Mutating a minibinder against an outer membrane efflux protein

The target is an outer membrane efflux protein from Enterobacterales.

Target sequence: MYYGKRADDYEDLAGVMFTVDLPLFRSQRQDKDYAADVSRNMEANDRLTLLIRDHQAQLDTLLAQYQAAQAQWQRQQQQAIPLQQQRVTLLLAQYRSGKSDLSALLEARRALLDSRLSAGKAARGLAQIWAAIRYLTPQEAMQ

Starting binder: DLEELIKAFKPLKEEFLEFFMTSEDDRIKEKAKRYWERFEETFEKAKKSGDPDKLLDILEEVDDAMVELPAEEVKAAME

Folding the sequences together gives this model.
């Protein structure tokens, strides 16, 4: 059965919402029993609403973190690393032709290695954020 | 100079293993351990030969592993 977008995205939470019974006029002879039943149903609905809002807020936060981490990774991969690779390639050729010393080459190589290590750590972080997003959005709900 | 190449290689063990031993992927951890054992073995042989180009080649192999293994780890994690 299909309950629209909200139900599809939060199927387990929507199921809890539908199992909460509203005791409207269930006991018209007992005003205190009726008020207690209504209070319990209102408290259950409030908890469900907060759970849905928490999951949506968690997903929004993870998506923003993913986009920010991806932009940082892309800057390393598209700007810093290519320039550092060009410098290492040039200094290696100069070293092997006797026109530059080894110290300059090793310094350039060190900078490239540091940037690649930093990019690797960022990529591992992206994979962890992506896995957290998948945990919050089960595959049948994303269809 | 040989001494500069040895100095450049010396800190790589800690950096390499520290990065990969914190991986959640056991295949990546085992691969990193095997790569490092090979790097150390070949570096010691190259040191005895006294050929700076051989030491430089091994440093380049470490650099290549620092690109390849993280890419493999991320690709597997996202599947």
């Amino acid at each position: 059965m299909y309950y629209g977008k909200r139900a599809d995205d939060y199927e387990d939470l929507a199921g809890v919402m539908f199992t909460v019974d509203l005791p409207l006029f269930r006991s018209q002879r007992q005003d205190k029993d009726y008020a207690a039943d209504v209070s319990r149903n209102m408290e259950a609905n409030d908890r469900l609403t907060l759970l849905i809002r928490d999951h949506q807020a968690q997903l929004d936060t993870l998506l923003a973190q993913y986009q920010a981490a991806q932009a940082q990774w892309q800057r390393q991969q598209q700007q810093a690393i290519p320039l550092q690779q060009q410098r290492v390639t040039l200094l290696l050729a100069q070293y092997r032709s006797g026109k530059s010393d080894l110290s300059a080459l090793l310094e350039a190589r060190r900078a490239l290695l540091d940037s690649r290590l930093s990019a690797g750590k960022a990529a591992r972080g992206l994979a962890q954020i992506w896995a957290a997003i998948r945990y919050l959005t089960p595959q049948e709900a994303m269809q | 100079d040989l001494e500069e190449l040895i100095k450049a290689f010396k800190p790589l063990k800690e950096e390499f293993l520290e990065f990969f031993m914190t991986s959640e992927d056991d295949r990546i951890k085992e691969k990193a351990k095997r790569y490092w054992e090979r790097f150390e073995e070949t570096f010691e042989k190259a040191k005895k030969s006294g050929d700076p180009d051989k030491l430089l080649d091994i440093l380049e192999e470490v650099d290549d592993a620092m690109v390849e293994l993280p890419a493999e780890e991320v690709k597997a994690a996202m599947e």

All structures and effects on binding described here are computed predictions, not measurements.

The starting binder serves as the baseline, and the first candidate makes D63->T in its helix 3, where D63 forms a salt bridge with target R109. The mutation is predicted to destabilize the complex and is dropped. The T63 backbone hydrogen-bonds to target R116 and binder D64 pairs with that arginine, but this apparently cannot replace the lost charge pair.

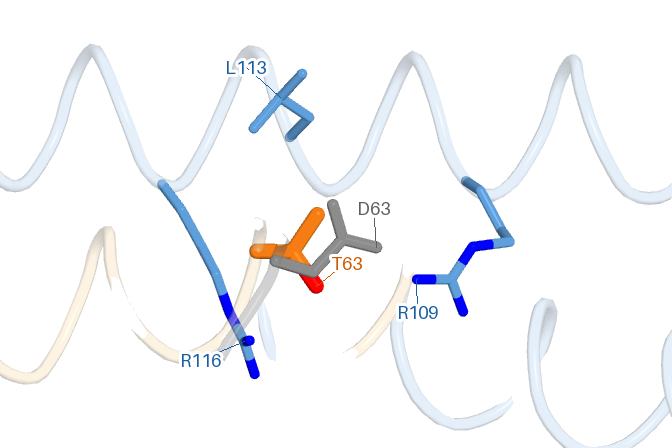
D63->T beside target R109, L113 and R116, with the old side chain gray, the new one orange and target residues blue. In every panel, a dashed line is a polar contact in that particular model; the text goes by what most predictions agree on, which may be fewer bonds.

The next candidate combines E15->R, D63->P, A77->V and M78->L. Binder E15 and D63 pair with target R110 and R109, while M78 rests against target A127 and W130, which A77 only grazes. Strong destabilization is predicted, so the baseline stays. No reliable pose emerges, though charge reversal beside an arginine and a proline within a helix are plausible causes.

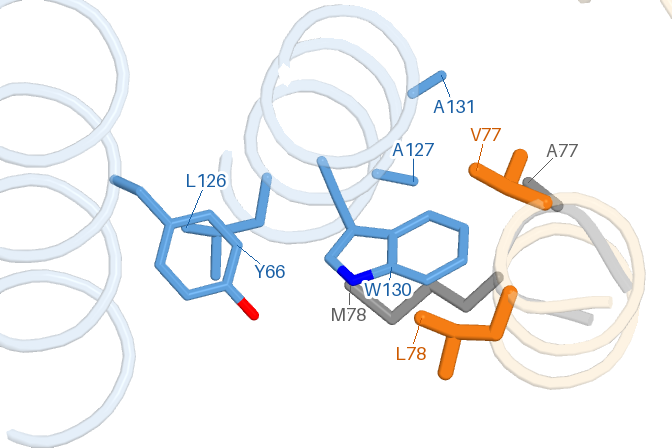
M78->L and A77->V, overlaid on the baseline pose near target A127 and W130.

L5->F, E15->R, E73->R and E79->R come together. Binder L5 touches target L102 and L106, and the glutamates engage target R110, R124 and R134, respectively. This set is predicted to destabilize the complex greatly and is discarded. The binder cannot be placed with confidence, perhaps because its new arginines repel the target's.

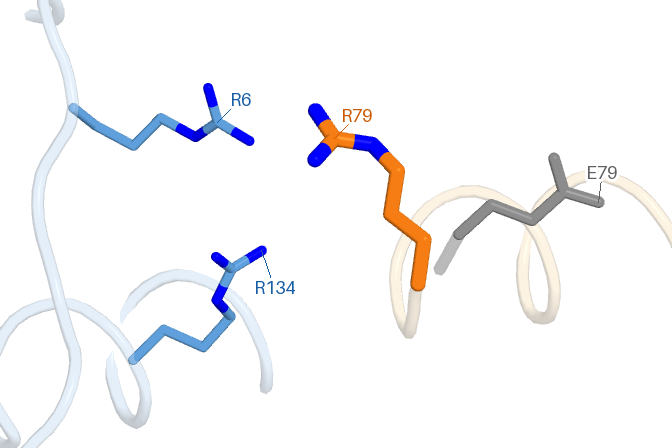
E79->R near target R6 and R134.

Another candidate carries E15->S, E24->Q, L59->F and D63->M. Binder E15 pairs with target R110, E24 grazes target Q128, and both D63 and the L59 backbone engage target R109. The predicted complex is much less stable, and none is kept. F59 packs against target L106 and R109, and M63 against L113, while S15 and Q24 make little or no contact. Losing both acids' salt bridges probably outweighs this packing and a new bridge from binder E60 to R109.

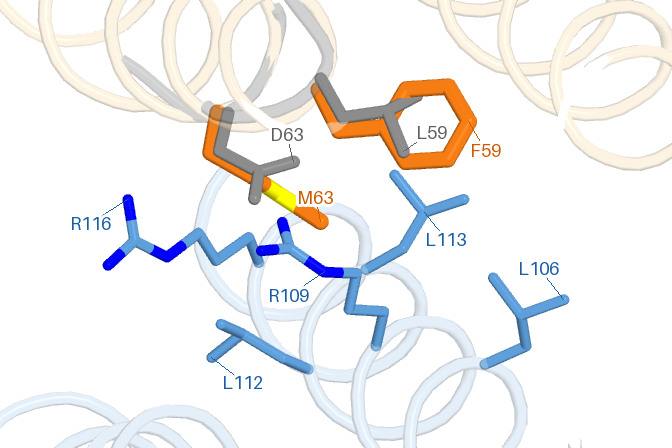
D63->M and L59->F near target L106, R109 and L113, with the old binder overlaid on the new pose.

Now consider F19->V, L59->I, E73->A and A77->G. Binder F19, in helix 1, lies against target L117, G120, K121 and R124. The L59 backbone bonds to target R109, E73 pairs with target R124, and A77 is peripheral. The mutations are predicted to destabilize the complex sharply and are rejected. With no trustworthy pose, lost aromatic packing and a lost salt bridge are only suspects.

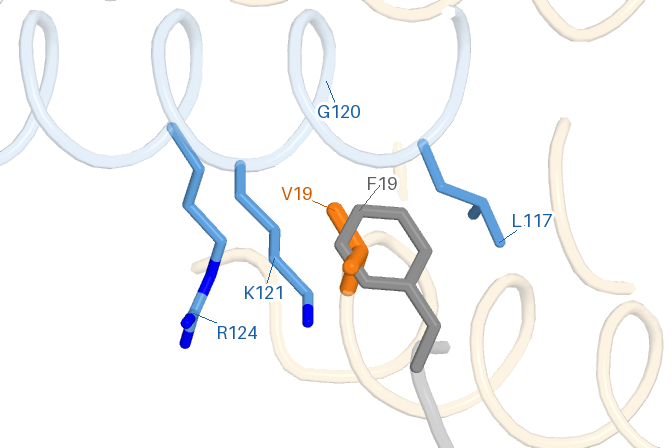
F19->V beside target L117, G120, K121 and R124.

E15->D, F19->Y, E73->D and V74->Q alter that same ring, the acids paired with target R110 and R124, and a valine touching target A123. The prediction is destabilization, leaving the baseline unchanged. Both salt bridges survive, Q74 still touches A123, and Y19 keeps its packing while hydrogen-bonding to the target G120 backbone. The cost may lie farther along, where binder M78 and E79 lose target W130 and R134.

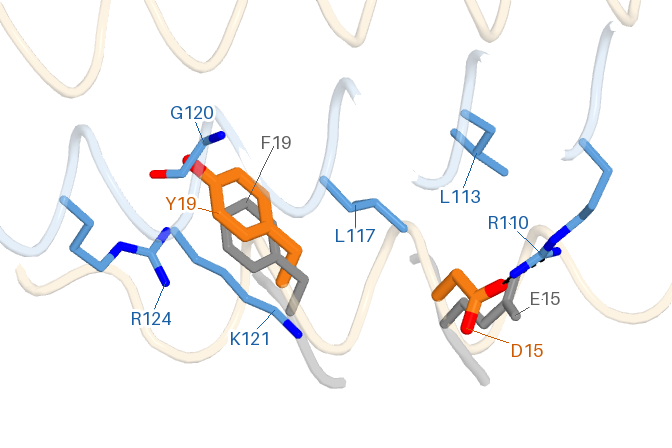
F19->Y and E15->D with target R110, L117, G120 and R124.

D53->N removes the charge from a helix 3 residue paired with target R96. Predicted stability is essentially unchanged, and D53 stays. N53 hydrogen-bonds to R96, which may suffice because binder D57 also supplies a countercharge.

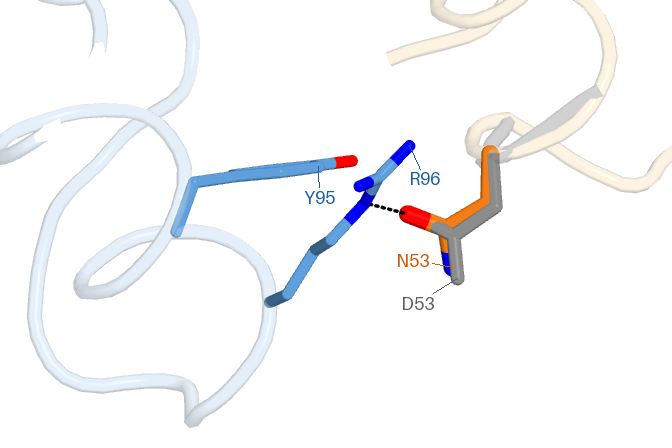
D53->N near target Y95 and R96, with the old binder overlaid on the new pose.

The following candidate has E4->Y, L12->E, L59->D and M66->Y. Binder E4 and L12 make only glancing contacts, the L59 backbone bonds to target R109, and M66 lies on target L113 and L117. A large destabilization is predicted, and the set is dropped. The binder shifts, with Y4 on target L102 and Y66 on target R116. E12 and D59 now pair with R109, which binder D63 loses. Replacing leucines with acids may disturb the binder's own packing.

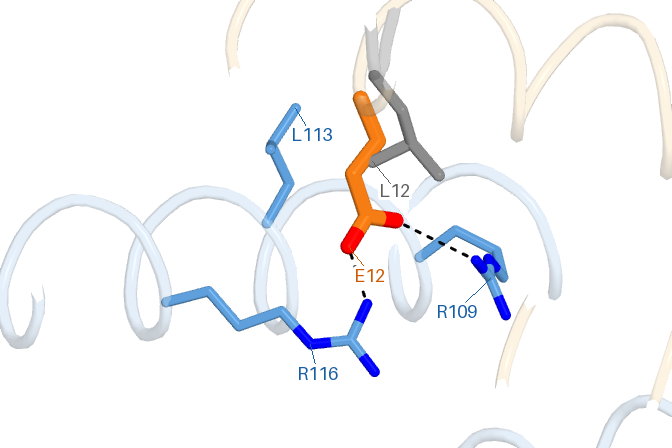
L12->E near target R109, L113 and R116, with the old binder overlaid on the new pose.

F19->D alone replaces the ring lying across target L117, G120, K121 and R124. It is predicted to destabilize the complex severely, so F19 remains. No dependable pose is found, but the result suggests that this site needs a broad packing surface despite its positive charges.

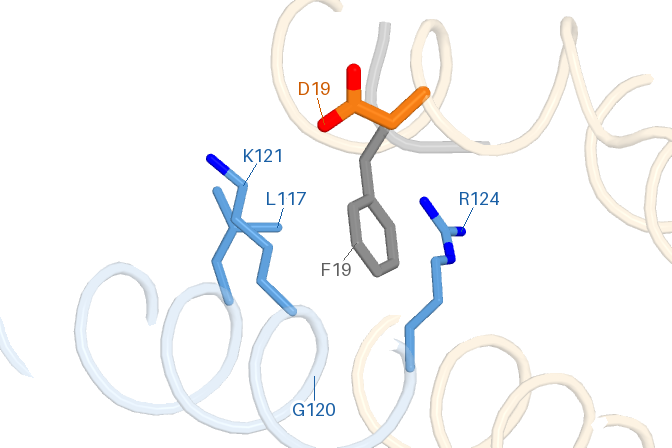
F19->D, overlaid on the baseline pose beside target L117, G120, K121 and R124.

P70->Q changes a helix 3 proline that just brushes target G120. The mutation is predicted to stabilize the complex and enters the baseline. Q70 hydrogen-bonds to the target R116 backbone, and binder L56 gains contact with target L92, although binder E73 loses its packing against target R124. The new bond, a more regular helix, or both may explain the gain.

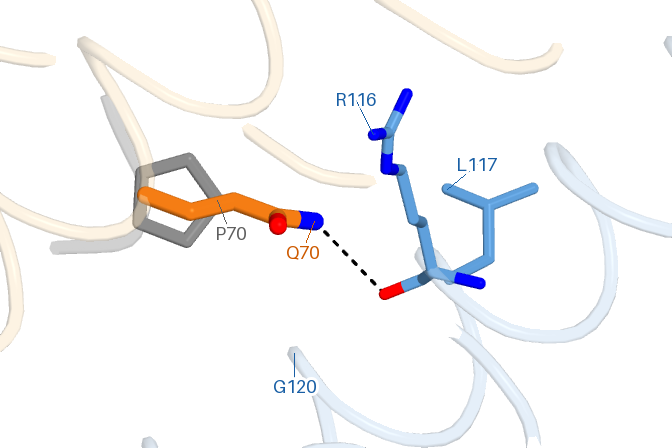
P70->Q beside target R116, L117 and G120.

Onto this baseline go E4->L, A8->D, E24->P and E73->D. Binder E4 and A8 touch target L102 and L106, E24 grazes target Q128, and E73 pairs with target R124. The predicted effect is neutral, and the baseline stands. Those contacts persist and D8 adds a salt bridge to target R110, while binder L56 loses target L92. Small gains and losses may cancel.

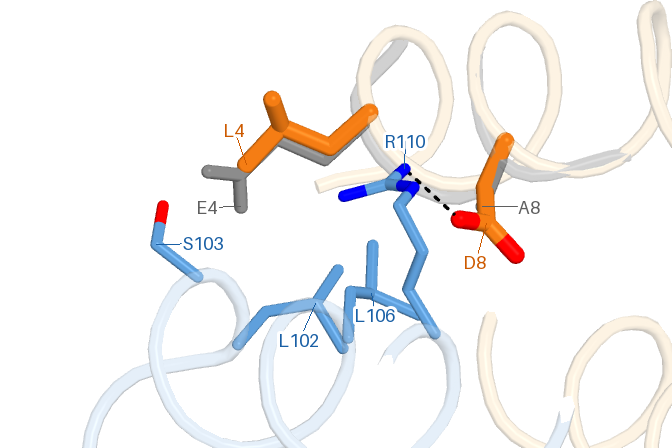
E4->L and A8->D near target L102, L106 and R110, with the old binder overlaid on the new pose.

E4->L is then tested by itself, at the helix 1 position touching target L102. It makes no appreciable difference to predicted stability and is not retained. Leucine touches the same residue, suggesting that either side chain serves here.

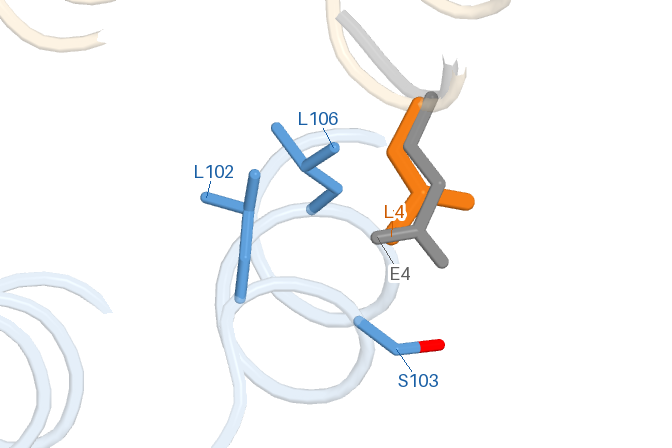
E4->L near target L102, S103 and L106, with the old binder overlaid on the new pose.

The next candidate joins A8->Y, P11->T, P52->L and M78->L. Binder A8 touches target L106, and the prolines graze target R110 and Y95. M78 packs against target A127 and W130, with its backbone bonded to R134. Together the mutations are predicted to stabilize the complex, and all four join Q70 in the baseline. Y8 spans target L106, R109 and R110, L78 adds target M17, and T11 and L52 remain marginal. Broader packing and removal of helical prolines could both help, but no mutation can be credited individually.

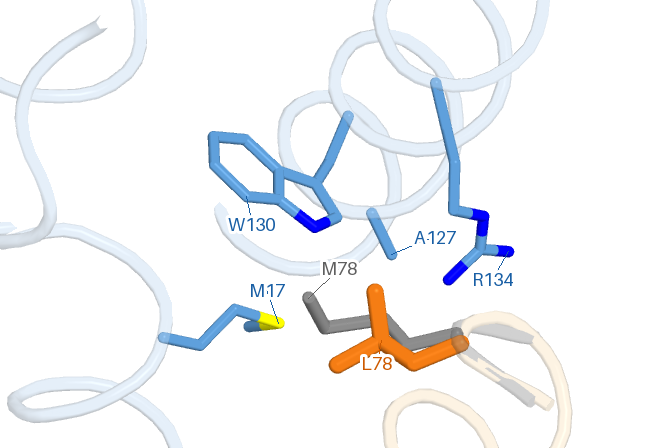
M78->L among target M17, A127, W130 and R134, with the old binder overlaid on the new pose.

L12->F, D64->M, V67->D and E79->D follow. Binder L12 and V67 rest on target L113 and R116, while D64 and E79 scarcely reach target Y3 and R134. Predicted stability falls, so these are left behind. F12 keeps L113, D67 pairs with R116, and M64 and D79 offer little contact. Binder L5 loses target L102 and binder E15 approaches the like-charged target D114, which may outweigh the new salt bridge.

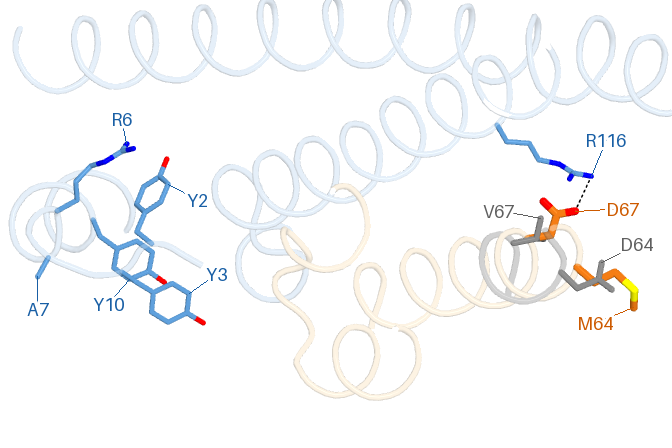
V67->D and D64->M near target Y3, Y10 and R116.

Another set comprises D1->Q, E4->K, E68->K and E73->A. Binder D1 grazes target L102, E4 now hydrogen-bonds to target S103, E68 has no lasting contact, and E73 pairs with target R124. It is predicted to destabilize the complex and is set aside. Q1 packs against L102 and K4 keeps the S103 bond, but A73 loses its partner. The missing salt bridge and reduced negative charge likely suit this arginine-rich surface poorly.

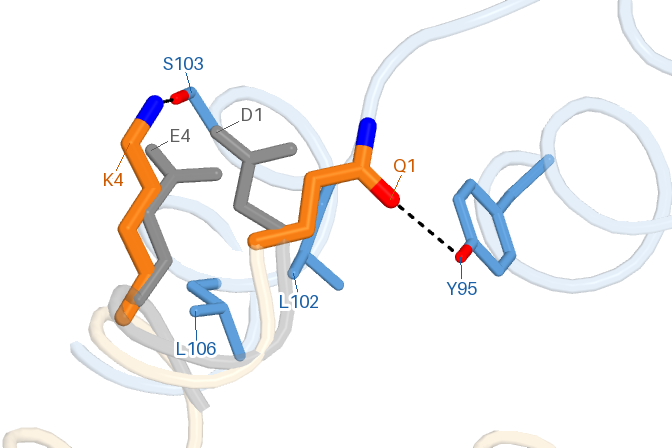
E4->K and D1->Q near target L102, S103 and L106.

Next come L5->F, Y8->A, F19->S and V74->H. Binder L5 touches target L102 and V74 touches target A123, while Y8 and F19 cover the patches around target L106 and G120. The complex is predicted to be far less stable, and the baseline holds. In a shifted pose, F5 and H74 keep their partners, A8 reaches only L106, and S19 retains just its backbone bond to target R124. Removing both rings is the likely cause.

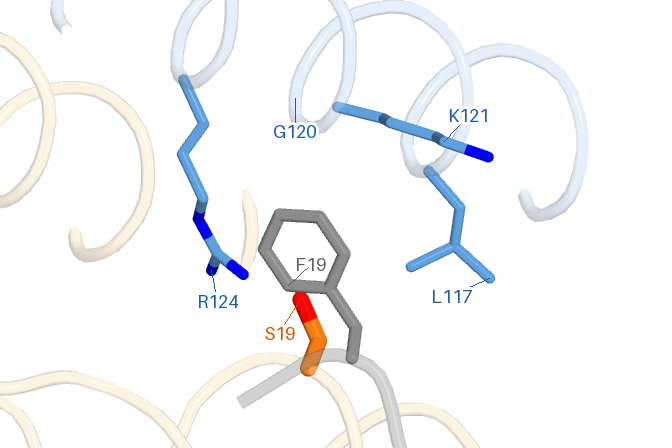
F19->S beside target L117, G120, K121 and R124.

Q70->R replaces the glutamine bonded to the target R116 backbone. Marked destabilization is predicted, so Q70 is kept. The pose moves, the bond disappears, and R70 sits on target G120 close to K121 and R124. Charge repulsion probably adds to the loss, as helix 1 also gives up contacts with target R109 and L113.

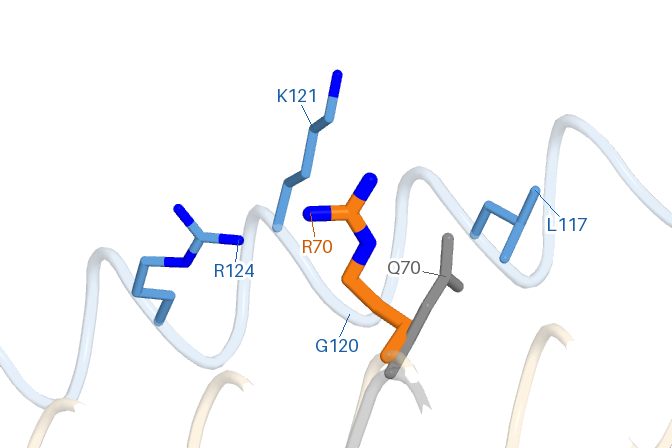
Q70->R near target G120, K121 and R124, with the old binder overlaid on the new pose.

F19->V on its own puts a small hydrophobic residue in place of the ring on target L117, G120, K121 and R124. This is predicted to destabilize the complex greatly and is not adopted. V19 makes no persistent contact, and the binder shifts. Valine seems too short to cover the site.

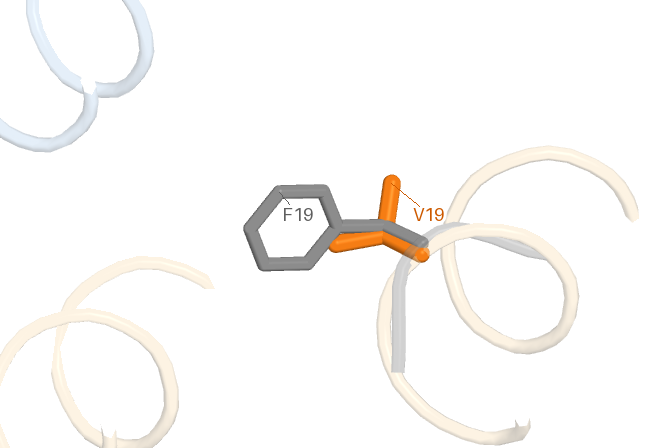
F19->V, with the old binder overlaid on the new pose.

The best design carries A8->Y, P11->T, P52->L, P70->Q and M78->L. Its interface is modelled with confidence, and its complex is predicted to be far more stable than the starting one.

Final binder: DLEELIKYFKTLKEEFLEFFMTSEDDRIKEKAKRYWERFEETFEKAKKSGDLDKLLDILEEVDDAMVELQAEEVKAALE

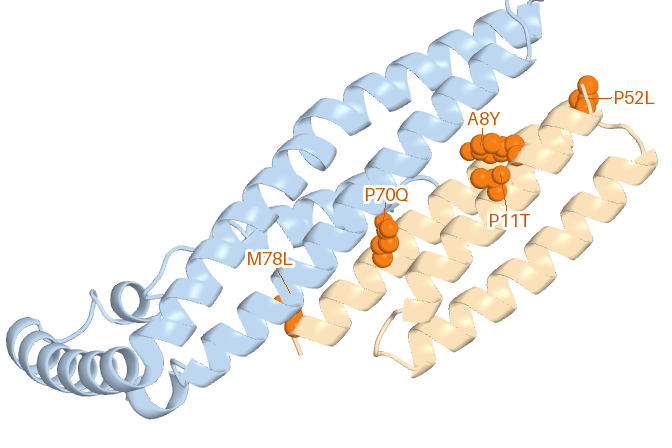
The final complex, with the target pale blue, the binder pale orange and the mutated side chains as orange spheres.

The predictions favor a binder whose helices 1 and 3 cover the target's exposed leucines and offer acids to its arginines. The clearest preference is for an aromatic ring at binder position 19, over target G120: valine and aspartate each cost heavily, while tyrosine preserves the packing, though in a candidate predicted to be less stable. Glutamine is favored at position 70 over proline or arginine. Binder Y8 and L78 extend the packing at either end, with support only as part of a group, and L5, L12, L56, M66, V67 and V74 supply further nonpolar contact.

The predictions also favor keeping binder D63 opposite target R109 and R116 and, less certainly, an acid at 73 opposite target R124. Binder positions 4 and 53 tolerate leucine and asparagine, respectively. They argue against placing positive charge near the target's basic residues, shrinking F19, or trading hydrophobic residues for acids merely to add salt bridges.